# Fitting a helical minibinder to a cyclic nucleotide-binding domain protein

A lone tryptophan sat in the binding site of the target, a cyclic nucleotide-binding domain-containing protein from Paramagnetospirillum. Around it spread a largely helical, hydrophobic surface edged with charged side chains.

Target sequence: MSTVNPEAMEAMLDRLVFQAGDIIFEEGDPSETAFIIRSGAVDIVKRNPGGDVVLVRLTAPKAFGELSLIDNSPRSAAAIAAEKTELMVITAEKFKAKISGLDPFMHNWVLFLKHRILDLSSRVEE

Starting binder sequence: ETFEEFLERLPDFFARALDELEELLEELKREGLSPEEREVRADAFLDTVFEEAREEWRRFIAENEVSPEEREEFSDFIAIMEILMSIVVRRQ

Folding the sequences together gives this model.
């Protein structure tokens, strides 16, 4: 048990299944993981006093909850399974490991693109 | 074309896609579209970007043998890019 390769263990345990209507997370929840949709559909929902607003419906192979991989911001919206949905779970540690495992040339490009993406993302709010 | 050469084309491809996404988002804001409408349009654009990357991959593997390690490296890069580009769309 203690000798299992951590990366192999993560691959073996990286799937979650939700039924229609299940809440994957709520707005304001602490954020430590992102998800990739393997099958099904997820609604990103903003909770409002006058009623919930579905911002977008995501299907495979889209990702969500990904802001947790770059900072520790609380969830900005709720995520609700729109149908039976299978997710792959990604931690910030696994994401960093994937980037670090790339060929050095590709690694440098990903870091360059990451900085550009984060810069663009921060300007969109203005 | 070698696997290394194939992979080395992807950064420029995604850099251009980011240029186009930035231009699209700026245009949609000037047009007065709501955040929800802009997200729909940006997601549709990203769908085309990743479909093209998958088509290029399919062409490459139809003509070339690739190792399990090479397949994993492509998959990892694409997953990383899907996550990173999603951040842009979600922060509109």
């Amino acid at each position: 048990m203690s000798t299992v390769n951590p990366e192999a263990m993560e691959a073996m345990l990286d799937r979650l299944v939700f039924q229609a209507g299940d809440i994957i997370f709520e707005e304001g929840d602490p954020s430590e993981t992102a998800f990739i949709i393997r099958s099904g559909a997820v609604d990103i929902v903003k909770r409002n006093p006058g009623g919930d607003v579905v911002l977008v419906r995501l299907t495979a192979p889209k990702a969500f909850g990904e802001l947790s991989l770059i900072d520790n911001s609380p969830r900005s919206a709720a995520a609700i399974a729109a149908e039976k949905t299978e997710l792959m779970v990604i931690t910030a540690e696994k994401f960093k490991a994937k980037i670090s495992g790339l060929d050095p040339f590709m690694h440098n490009w990903v870091l360059f693109l990451k900085h550009r993406i984060l810069d663009l993302s921060s300007r969109v709010e203005e | 074309e070698t696997f290394e050469e194939f992979l080395e084309r992807l950064p420029d491809f995604f850099a251009r896609a980011l240029d186009e996404l930035e231009e699209l988002l700026e245009e949609l804001k000037r047009e007065g579209l709501s955040p929800e409408e802009r997200e729909v349009r940006a997601d549709a654009f990203l769908d085309t970007v990743f479909e093209e990357a998958r088509e290029e991959w399919r062409r490459f593997i139809a003509e070339n043998e690739v190792s399990p390690e090479e397949r994993e490296e492509f998959s990892d890069f694409i997953a990383i890019m899907e996550i990173l580009m999603s951040i842009v769309v979600r922060r509109q």

The 92-residue binder met this surface with three helices. Helix 1 ran past target Trp109 and Arg116, helix 2 presented acidic residues to target Lys62, and helix 3 lay across target Phe95 and its neighbours. Each candidate was made by swapping residues in the parent, the best design up to that point, and was compared with it. All structures and effects on binding were computed, not measured.

## The hydrophobic floor beneath helices 1 and 3

Glu4Gln and Ala15His together were predicted to make a better binder than the starting design. Both lay in helix 1. Glu4 had no lasting contact, whereas Gln4 hydrogen-bonded to target Asp103, an easier neighbour for an amide than for another acid. His15 kept alanine's backbone hydrogen bond to target Arg116, added further hydrogen bonding there, and laid its ring against target Phe112 and Leu113. Either swap could have supplied the gain, and both passed into the new parent.

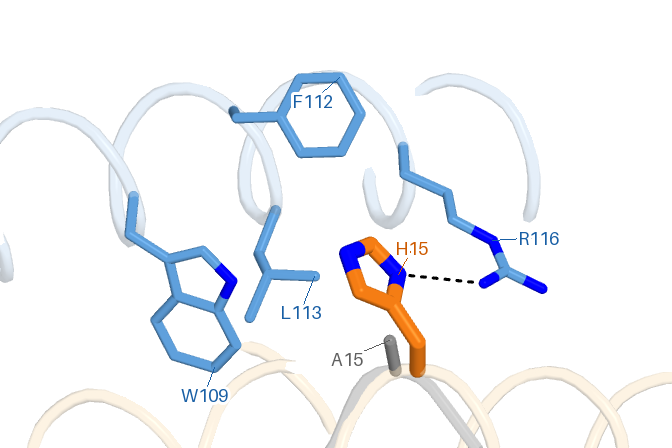
Ala15His beside target Trp109, Phe112, Leu113 and Arg116, with the old side chain gray, the new one orange and target residues blue. Each close-up shows one of several predicted models, with close polar atoms joined by dashes; the text goes by what most predictions agree on, which may be fewer bonds.

Introducing Ile80Tyr and Ile87Glu was predicted to lower binding sharply. In the parent's helix 3, Ile80 nestled among target Phe95, Lys98, Ile99 and Leu102, and Ile87 rested on target Glu66, Leu67 and Ile70. The candidate could not be placed reliably on the target and was dropped. Tyrosine may have been too bulky for the first site, and glutamate would have brought a negative charge close to target Glu66 at the second.

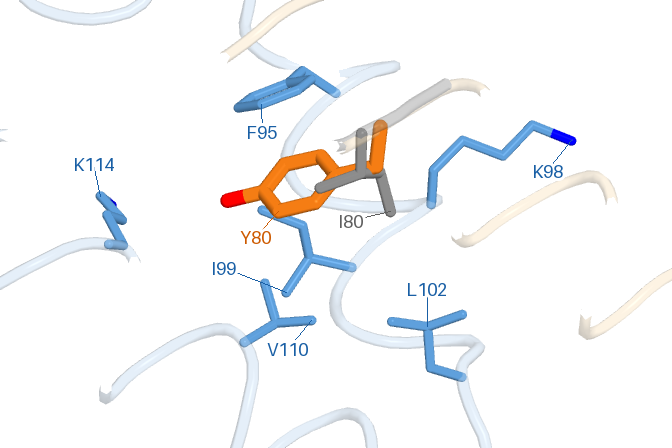
Ile80Tyr, laid onto the parent's pose, among target Phe95, Lys98, Ile99, Leu102, Val110 and Lys114.

The candidate carrying Pro11Arg underperformed the parent in predicted binding. Pro11, in helix 1, had fitted against the rings of target Phe105 and Trp109, but arginine kept only the tryptophan. Binder His15 also lost its hydrogen bonds to target Arg116, although binder Arg90 gained a salt bridge to target Glu66. A compact, nonpolar residue seemed to suit this aromatic patch better than a long, charged one, and proline stayed.

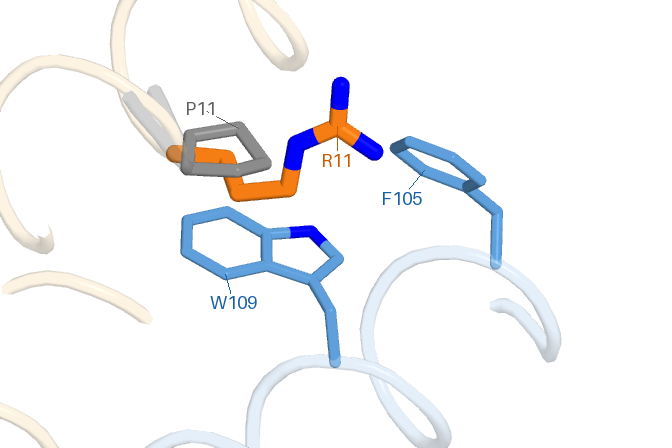
Pro11Arg next to target Phe105 and Trp109.

Modelling estimated that Ala79Phe boosted binding. Alanine at this helix 3 position had only grazed target Ile36. Phenylalanine reached target Met9, Ile36, Ile90, Phe95 and Lys98, apparently filling a mostly hydrophobic space that a methyl group left open. That burial presumably outweighed the loss of contacts between binder Pro11 and target Phe105 and between binder Ile83 and target Leu69. Because the swap came alone, the gain could be assigned to it, and Phe79 was carried forward.

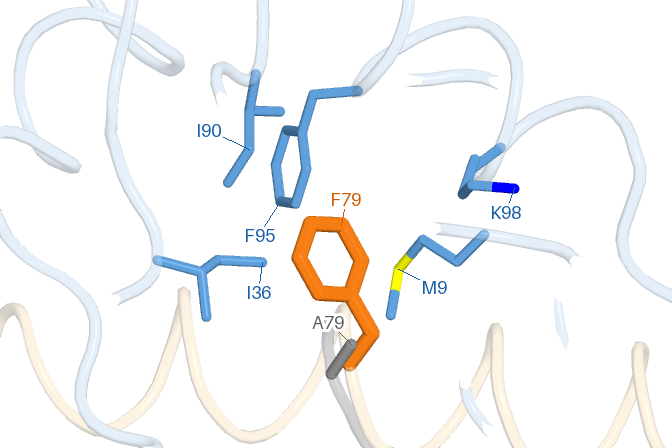
Ala79Phe among target Met9, Ile36, Ile90, Phe95 and Lys98.

With Glu72Asp and Phe77Asp, both in helix 3, predicted binding deteriorated greatly. Position 72 merely traded a glancing contact with target Lys98 for one with target Ala8. Phe77, however, had covered target Met106 and Val110, and aspartate kept only the methionine. The binder shifted, its His15 losing hydrogen bonds to target Arg116 and its Leu18 leaving target Ile117. Placing a carboxylate on a nonpolar surface was the likelier cause, and neither swap was kept.

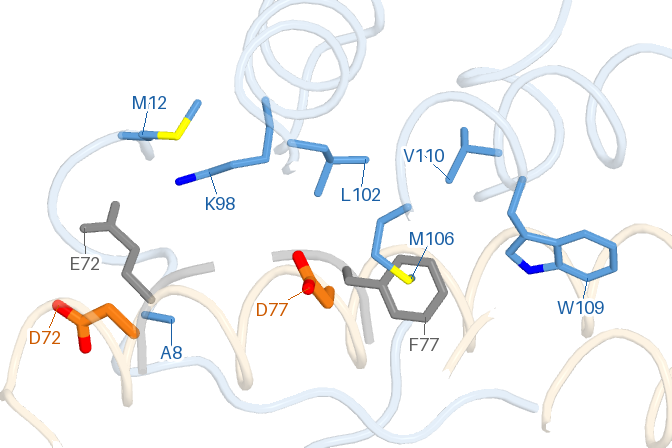
Phe77Asp and Glu72Asp with target Ala8, Met12, Lys98, Leu102, Met106, Trp109 and Val110.

## Around target Phe105 and Met106

The predicted effect of Leu7Asp and Phe14Tyr was stronger binding. In helix 1, position 7 moved its contact from target Met106 to target Phe105, while position 14 only brushed target Leu113 with either ring. Elsewhere, binder Phe74 settled on target Met106, binder Met85 met target Ile117, and binder Glu22 formed a salt bridge with target Arg116, though hydrogen bonds to target Val124 and Glu66 disappeared. The benefit may have come from this wider adjustment. Both swaps entered the parent.

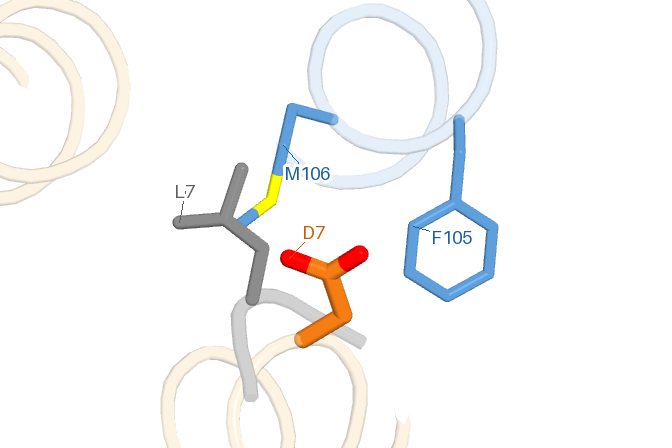
Leu7Asp beside target Phe105 and Met106.

Tyr14Phe, which reversed one of those swaps, was predicted to make a poorer binder than the parent. The faint contact with target Leu113 was unchanged, but binder Asp7, Glu73 and Phe74 stopped packing against target Phe105, Asp103 and Met106, respectively. The tyrosine hydroxyl therefore appeared to matter, although its direct contacts did not explain why. Tyr14 was retained.

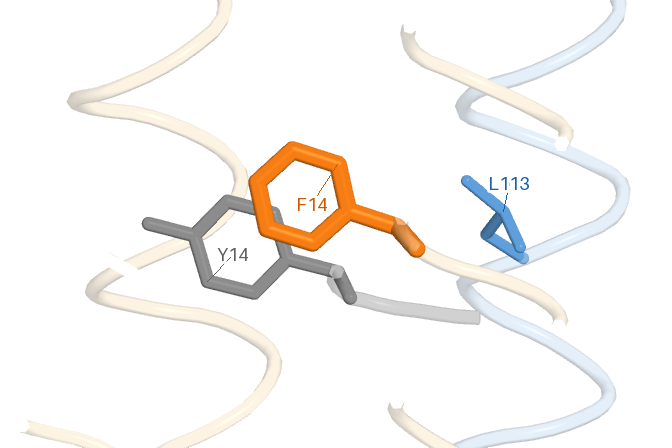
Tyr14Phe near target Leu113.

Introducing Asp7Leu and Phe77Leu was expected to lower binding. Position 7 returned from target Phe105 to Met106, while position 77 kept target Met106 but exchanged Val110 for Trp109. Binder Leu10 and Tyr14 also gained contact with that tryptophan, yet binder Glu73 lost its hold on the target loop at Leu102 and Asp103. Added hydrophobic contact in one place evidently did not offset losses in another. The two swaps could not be judged separately, and the parent stood.

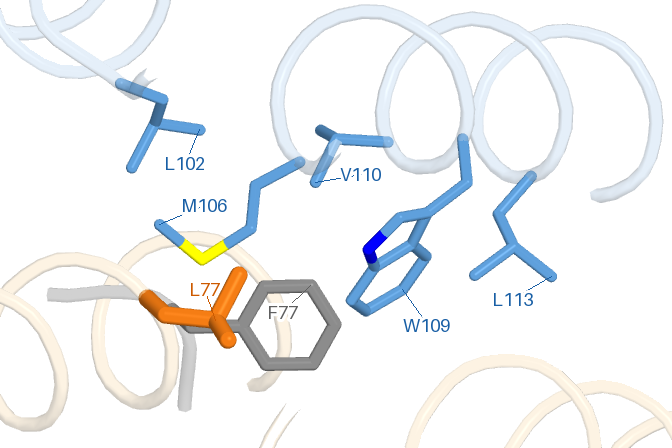
Phe77Leu among target Leu102, Met106, Trp109, Val110 and Leu113.

The candidate bearing Pro11Arg and Ile87Val fell far short of the parent in modelled binding and was set aside. Arginine touched target Phe105 and Trp109 where proline had touched Met106 and Trp109, and binder His15 lost target Leu113. In helix 3, the shorter valine kept target Ile70 but traded Glu66 for Leu67. Pro11Arg had already been unfavourable alone, so it probably contributed again. Valine may have deepened the loss, although the parent had also changed in between.

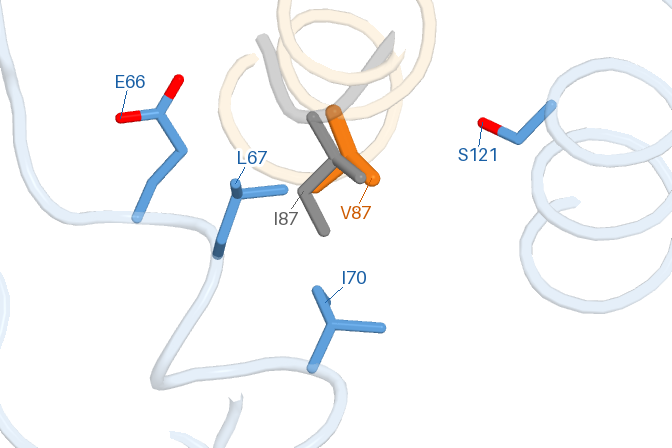
Ile87Val with target Glu66, Leu67, Ile70 and Ser121.

## Helix 2 and the face of helix 3

By computed estimate, Asp43Trp with Ile80Phe greatly diminished binding. Asp43 in helix 2 had formed a salt bridge with target Lys62, and Ile80 had occupied a pocket lined by target Phe95, Lys98, Ile99, Leu102 and Val110. No dependable bound arrangement emerged, so the new contacts were unknown. Tryptophan could not replace the charge, and phenylalanine, though hydrophobic, may have crowded the pocket. Both swaps were discarded.

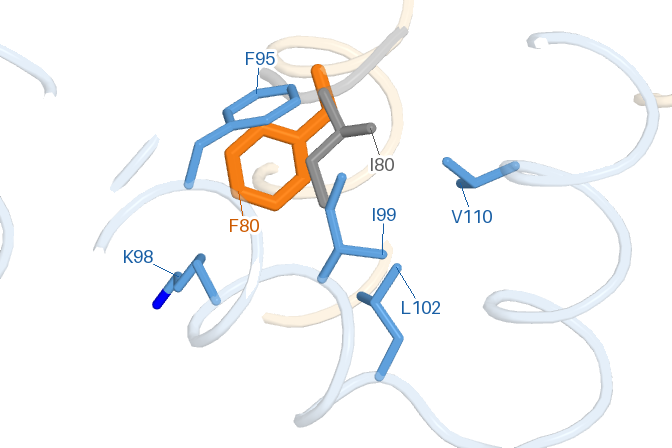
Ile80Phe among target Phe95, Lys98, Ile99, Leu102 and Val110.

For Asp47Tyr and Ile80Ser, predicted binding deteriorated severely, and the parent was kept. Again the complex could not be modelled with confidence. Tyrosine removed the other helix 2 salt bridge to target Lys62, while small, polar serine would have left the pocket underfilled. Every replacement of Ile80 had come with a second swap, so none was isolated, but their shared result suggested that the pocket needed an aliphatic side chain of about isoleucine's size.

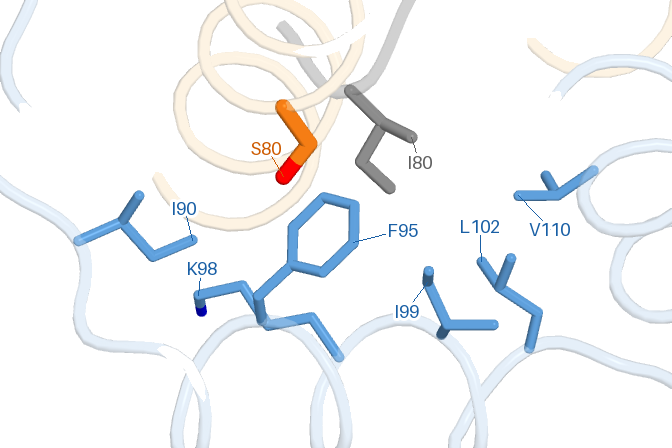
Ile80Ser among target Ile90, Phe95, Lys98, Ile99, Leu102 and Val110.

The expected effect of Glu36Ala and Glu39Ile was stronger binding. Neither helix 2 glutamate held a steady contact in the parent, and Ala36 made none either. Ile39, however, packed against target Val124, a natural match of branched nonpolar side chains, and binder Glu26 gained a salt bridge to target Arg123. These contacts pointed to Ile39 without excluding a role for Ala36. Both swaps were carried forward.

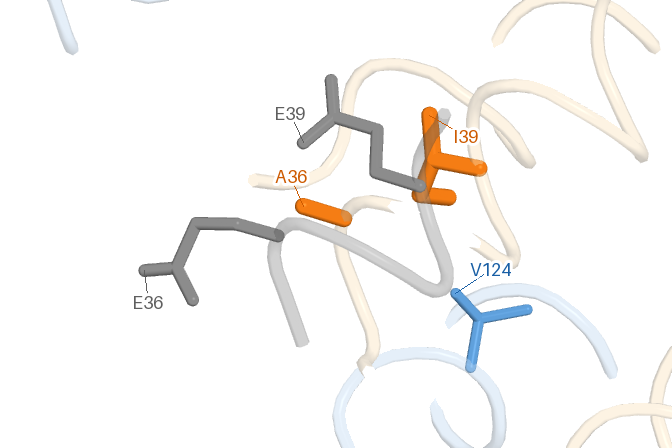
Glu39Ile and Glu36Ala with target Val124.

Ser75Lys gave a binder predicted to be on par with the parent. Serine, in helix 3, had skimmed target Glu7 and Ala8, whereas lysine lay against Glu7 and formed a salt bridge with it. Ion pairs at an interface's edge often barely repay the cost of shedding water and ordering a flexible side chain, which may have been the case here. Ser75 remained.

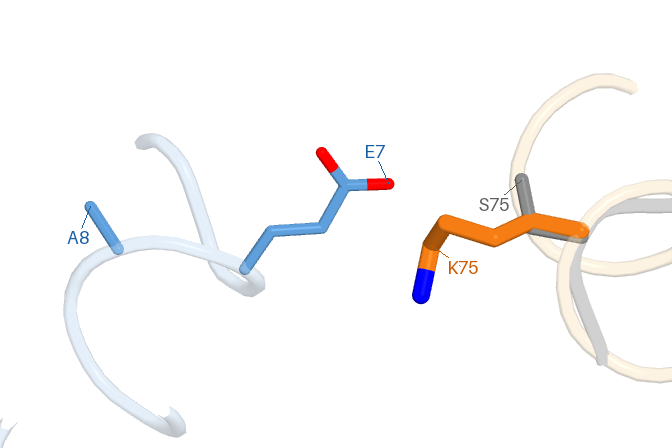
Ser75Lys beside target Glu7 and Ala8.

## Along helix 1

Introducing Leu21Val was predicted to lower binding steeply. Leu21 had made only light contact with target Leu120, and valine made no steady contact at all. Binder Arg38 and Ile39 both lost target Val124, and binder Pro11 lost target Met106, despite some gains elsewhere. So large an effect from so marginal a contact suggested that leucine helped to position the binder's own helices, a job for which the shorter, less helix-friendly valine may have been ill suited. Leucine was kept.

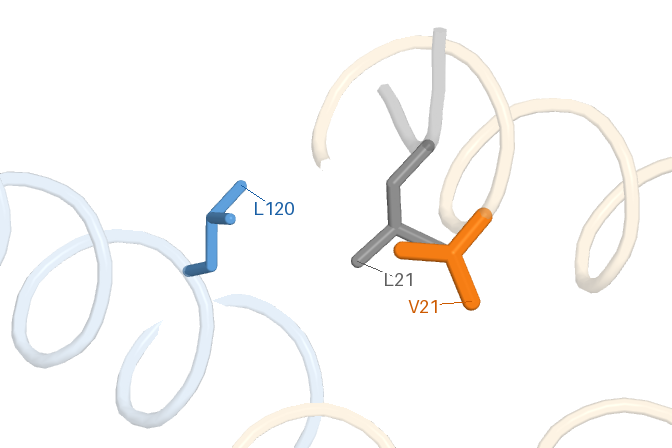
Leu21Val near target Leu120.

The candidate carrying Asp7Asn and Leu21Phe underperformed the parent in predicted binding by a wide margin. Asparagine removed a like-charge approach to target Asp103 and moved from target Phe105 to Met106, while Phe21 reached target Leu120 and Val124. Against these apparent gains, binder Pro11 lost target Met106, and binder Glu72 and Glu73 lost target Lys98 and Leu102, respectively. The larger ring may have disturbed the seating of the helices, but Asn7 could also have been responsible. Neither was adopted.

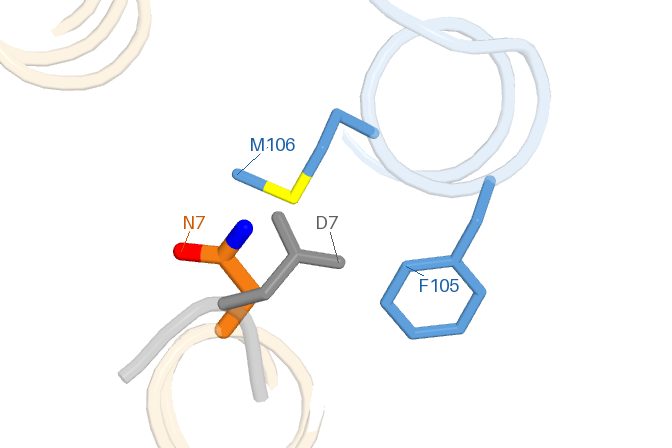
Asp7Asn beside target Phe105 and Met106.

Modelling indicated that Asp7Val with Ser75Ala diminished binding. Valine touched both target Phe105 and Met106, and Ala75 in helix 3 only grazed target Met9 in place of Glu7 and Ala8. Along helix 1, binder Pro11 slid from target Met106 to Phe105, His15 lost target Trp109, and Glu26 lost its salt bridge to target Arg123. The parent stayed. Every departure from Asp7 had put that position on target Met106 and fared worse, though always alongside another swap.

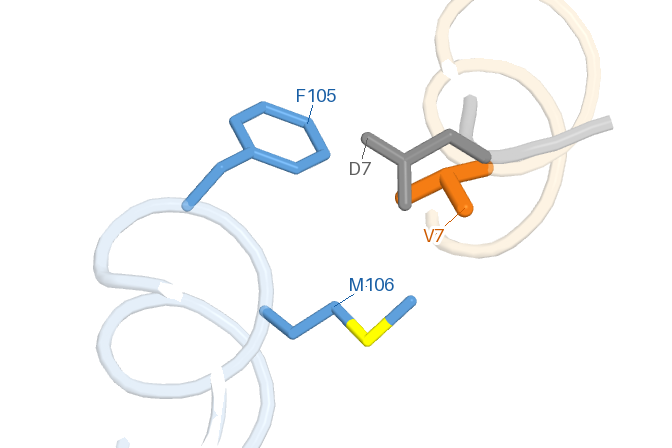
Asp7Val beside target Phe105 and Met106.

With His15Leu and Glu26Asp, predicted binding persisted essentially unchanged. Leucine kept histidine's contacts with target Trp109 and Leu113 but not Phe112, and the shorter aspartate no longer reached target Arg123. Unless opposing effects cancelled, position 15 mainly needed enough bulk to pack, and the salt bridge at position 26 was dispensable. The candidate did not replace the parent.

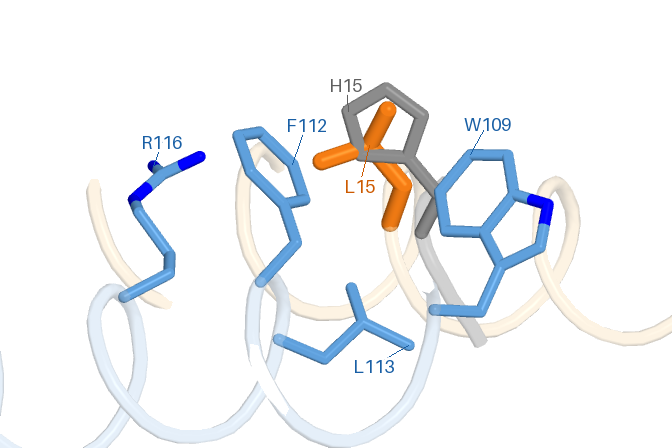
His15Leu with target Trp109, Phe112, Leu113 and Arg116.

The predicted effect of Asp19Glu and Glu22Lys was much weaker binding. Asp19 had paired with target Arg116, while Glu22 had bridged target Arg116 and Arg123 and rested on Leu120. The candidate yielded no trustworthy complex and was rejected. A positive lysine facing two arginines was the more obvious problem, although lengthening the acid at position 19 may also have spoiled its geometry.

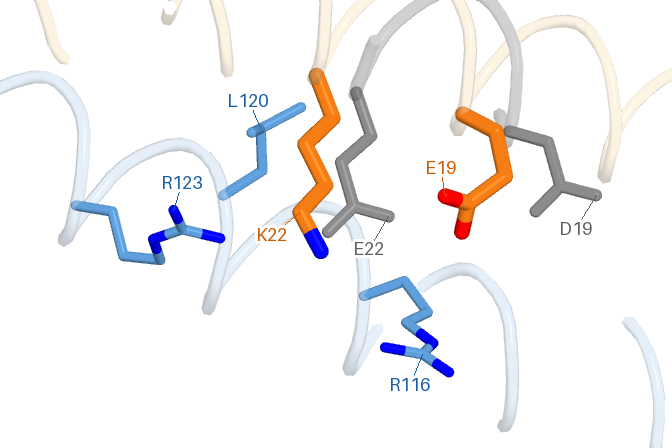
Glu22Lys and Asp19Glu with target Arg116, Leu120 and Arg123.

## The whole interface

The best design was the parent left by Glu36Ala and Glu39Ile, which also carried Glu4Gln, Leu7Asp, Phe14Tyr, Ala15His and Ala79Phe. Its interface was modelled with confidence, and it was predicted to bind far better than the starting design.

Final binder sequence: ETFQEFDERLPDFYHRALDELEELLEELKREGLSPAERIVRADAFLDTVFEEAREEWRRFIAENEVSPEEREEFSDFIFIMEILMSIVVRRQ

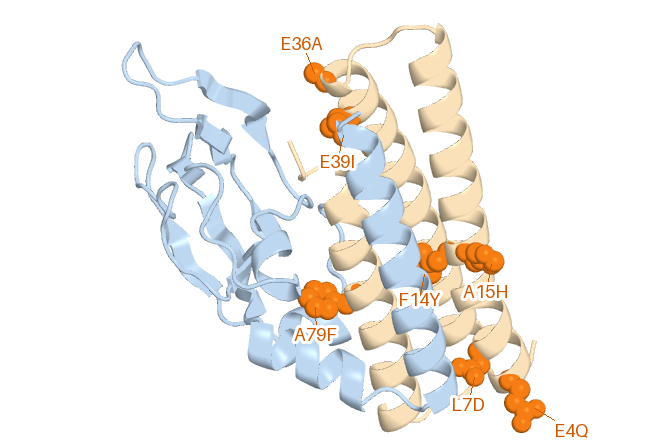
The final complex, with the target pale blue, the binder pale orange and side chains that differ from the start as orange spheres.

The predictions favoured a hydrophobic face on binder helix 3, with each side chain sized to its site. That meant an aromatic ring at position 79 against target Ile36, Ile90 and Phe95 and, judging from paired swaps, phenylalanine at 77 and isoleucine at 80 and 87. In helix 1 they favoured compact Pro11 and a side chain at 15 large enough to pack near target Trp109, along with Tyr14 and Leu21, which mattered despite scant direct contact. Asp7 and nonpolar Ile39 accompanied gains but were never tested alone.

Around this core, the preferred designs kept binder acids at 19 and 22 facing target Arg116 and Arg123, and at 43 and 47 facing target Lys62, while salt bridges from positions 26 and 75 seemed to add little. The predictions argued against charges at binder positions 11, 77 and 87, aromatic or small polar residues at 80, resizing Leu21, and a positive charge opposite the target's arginines.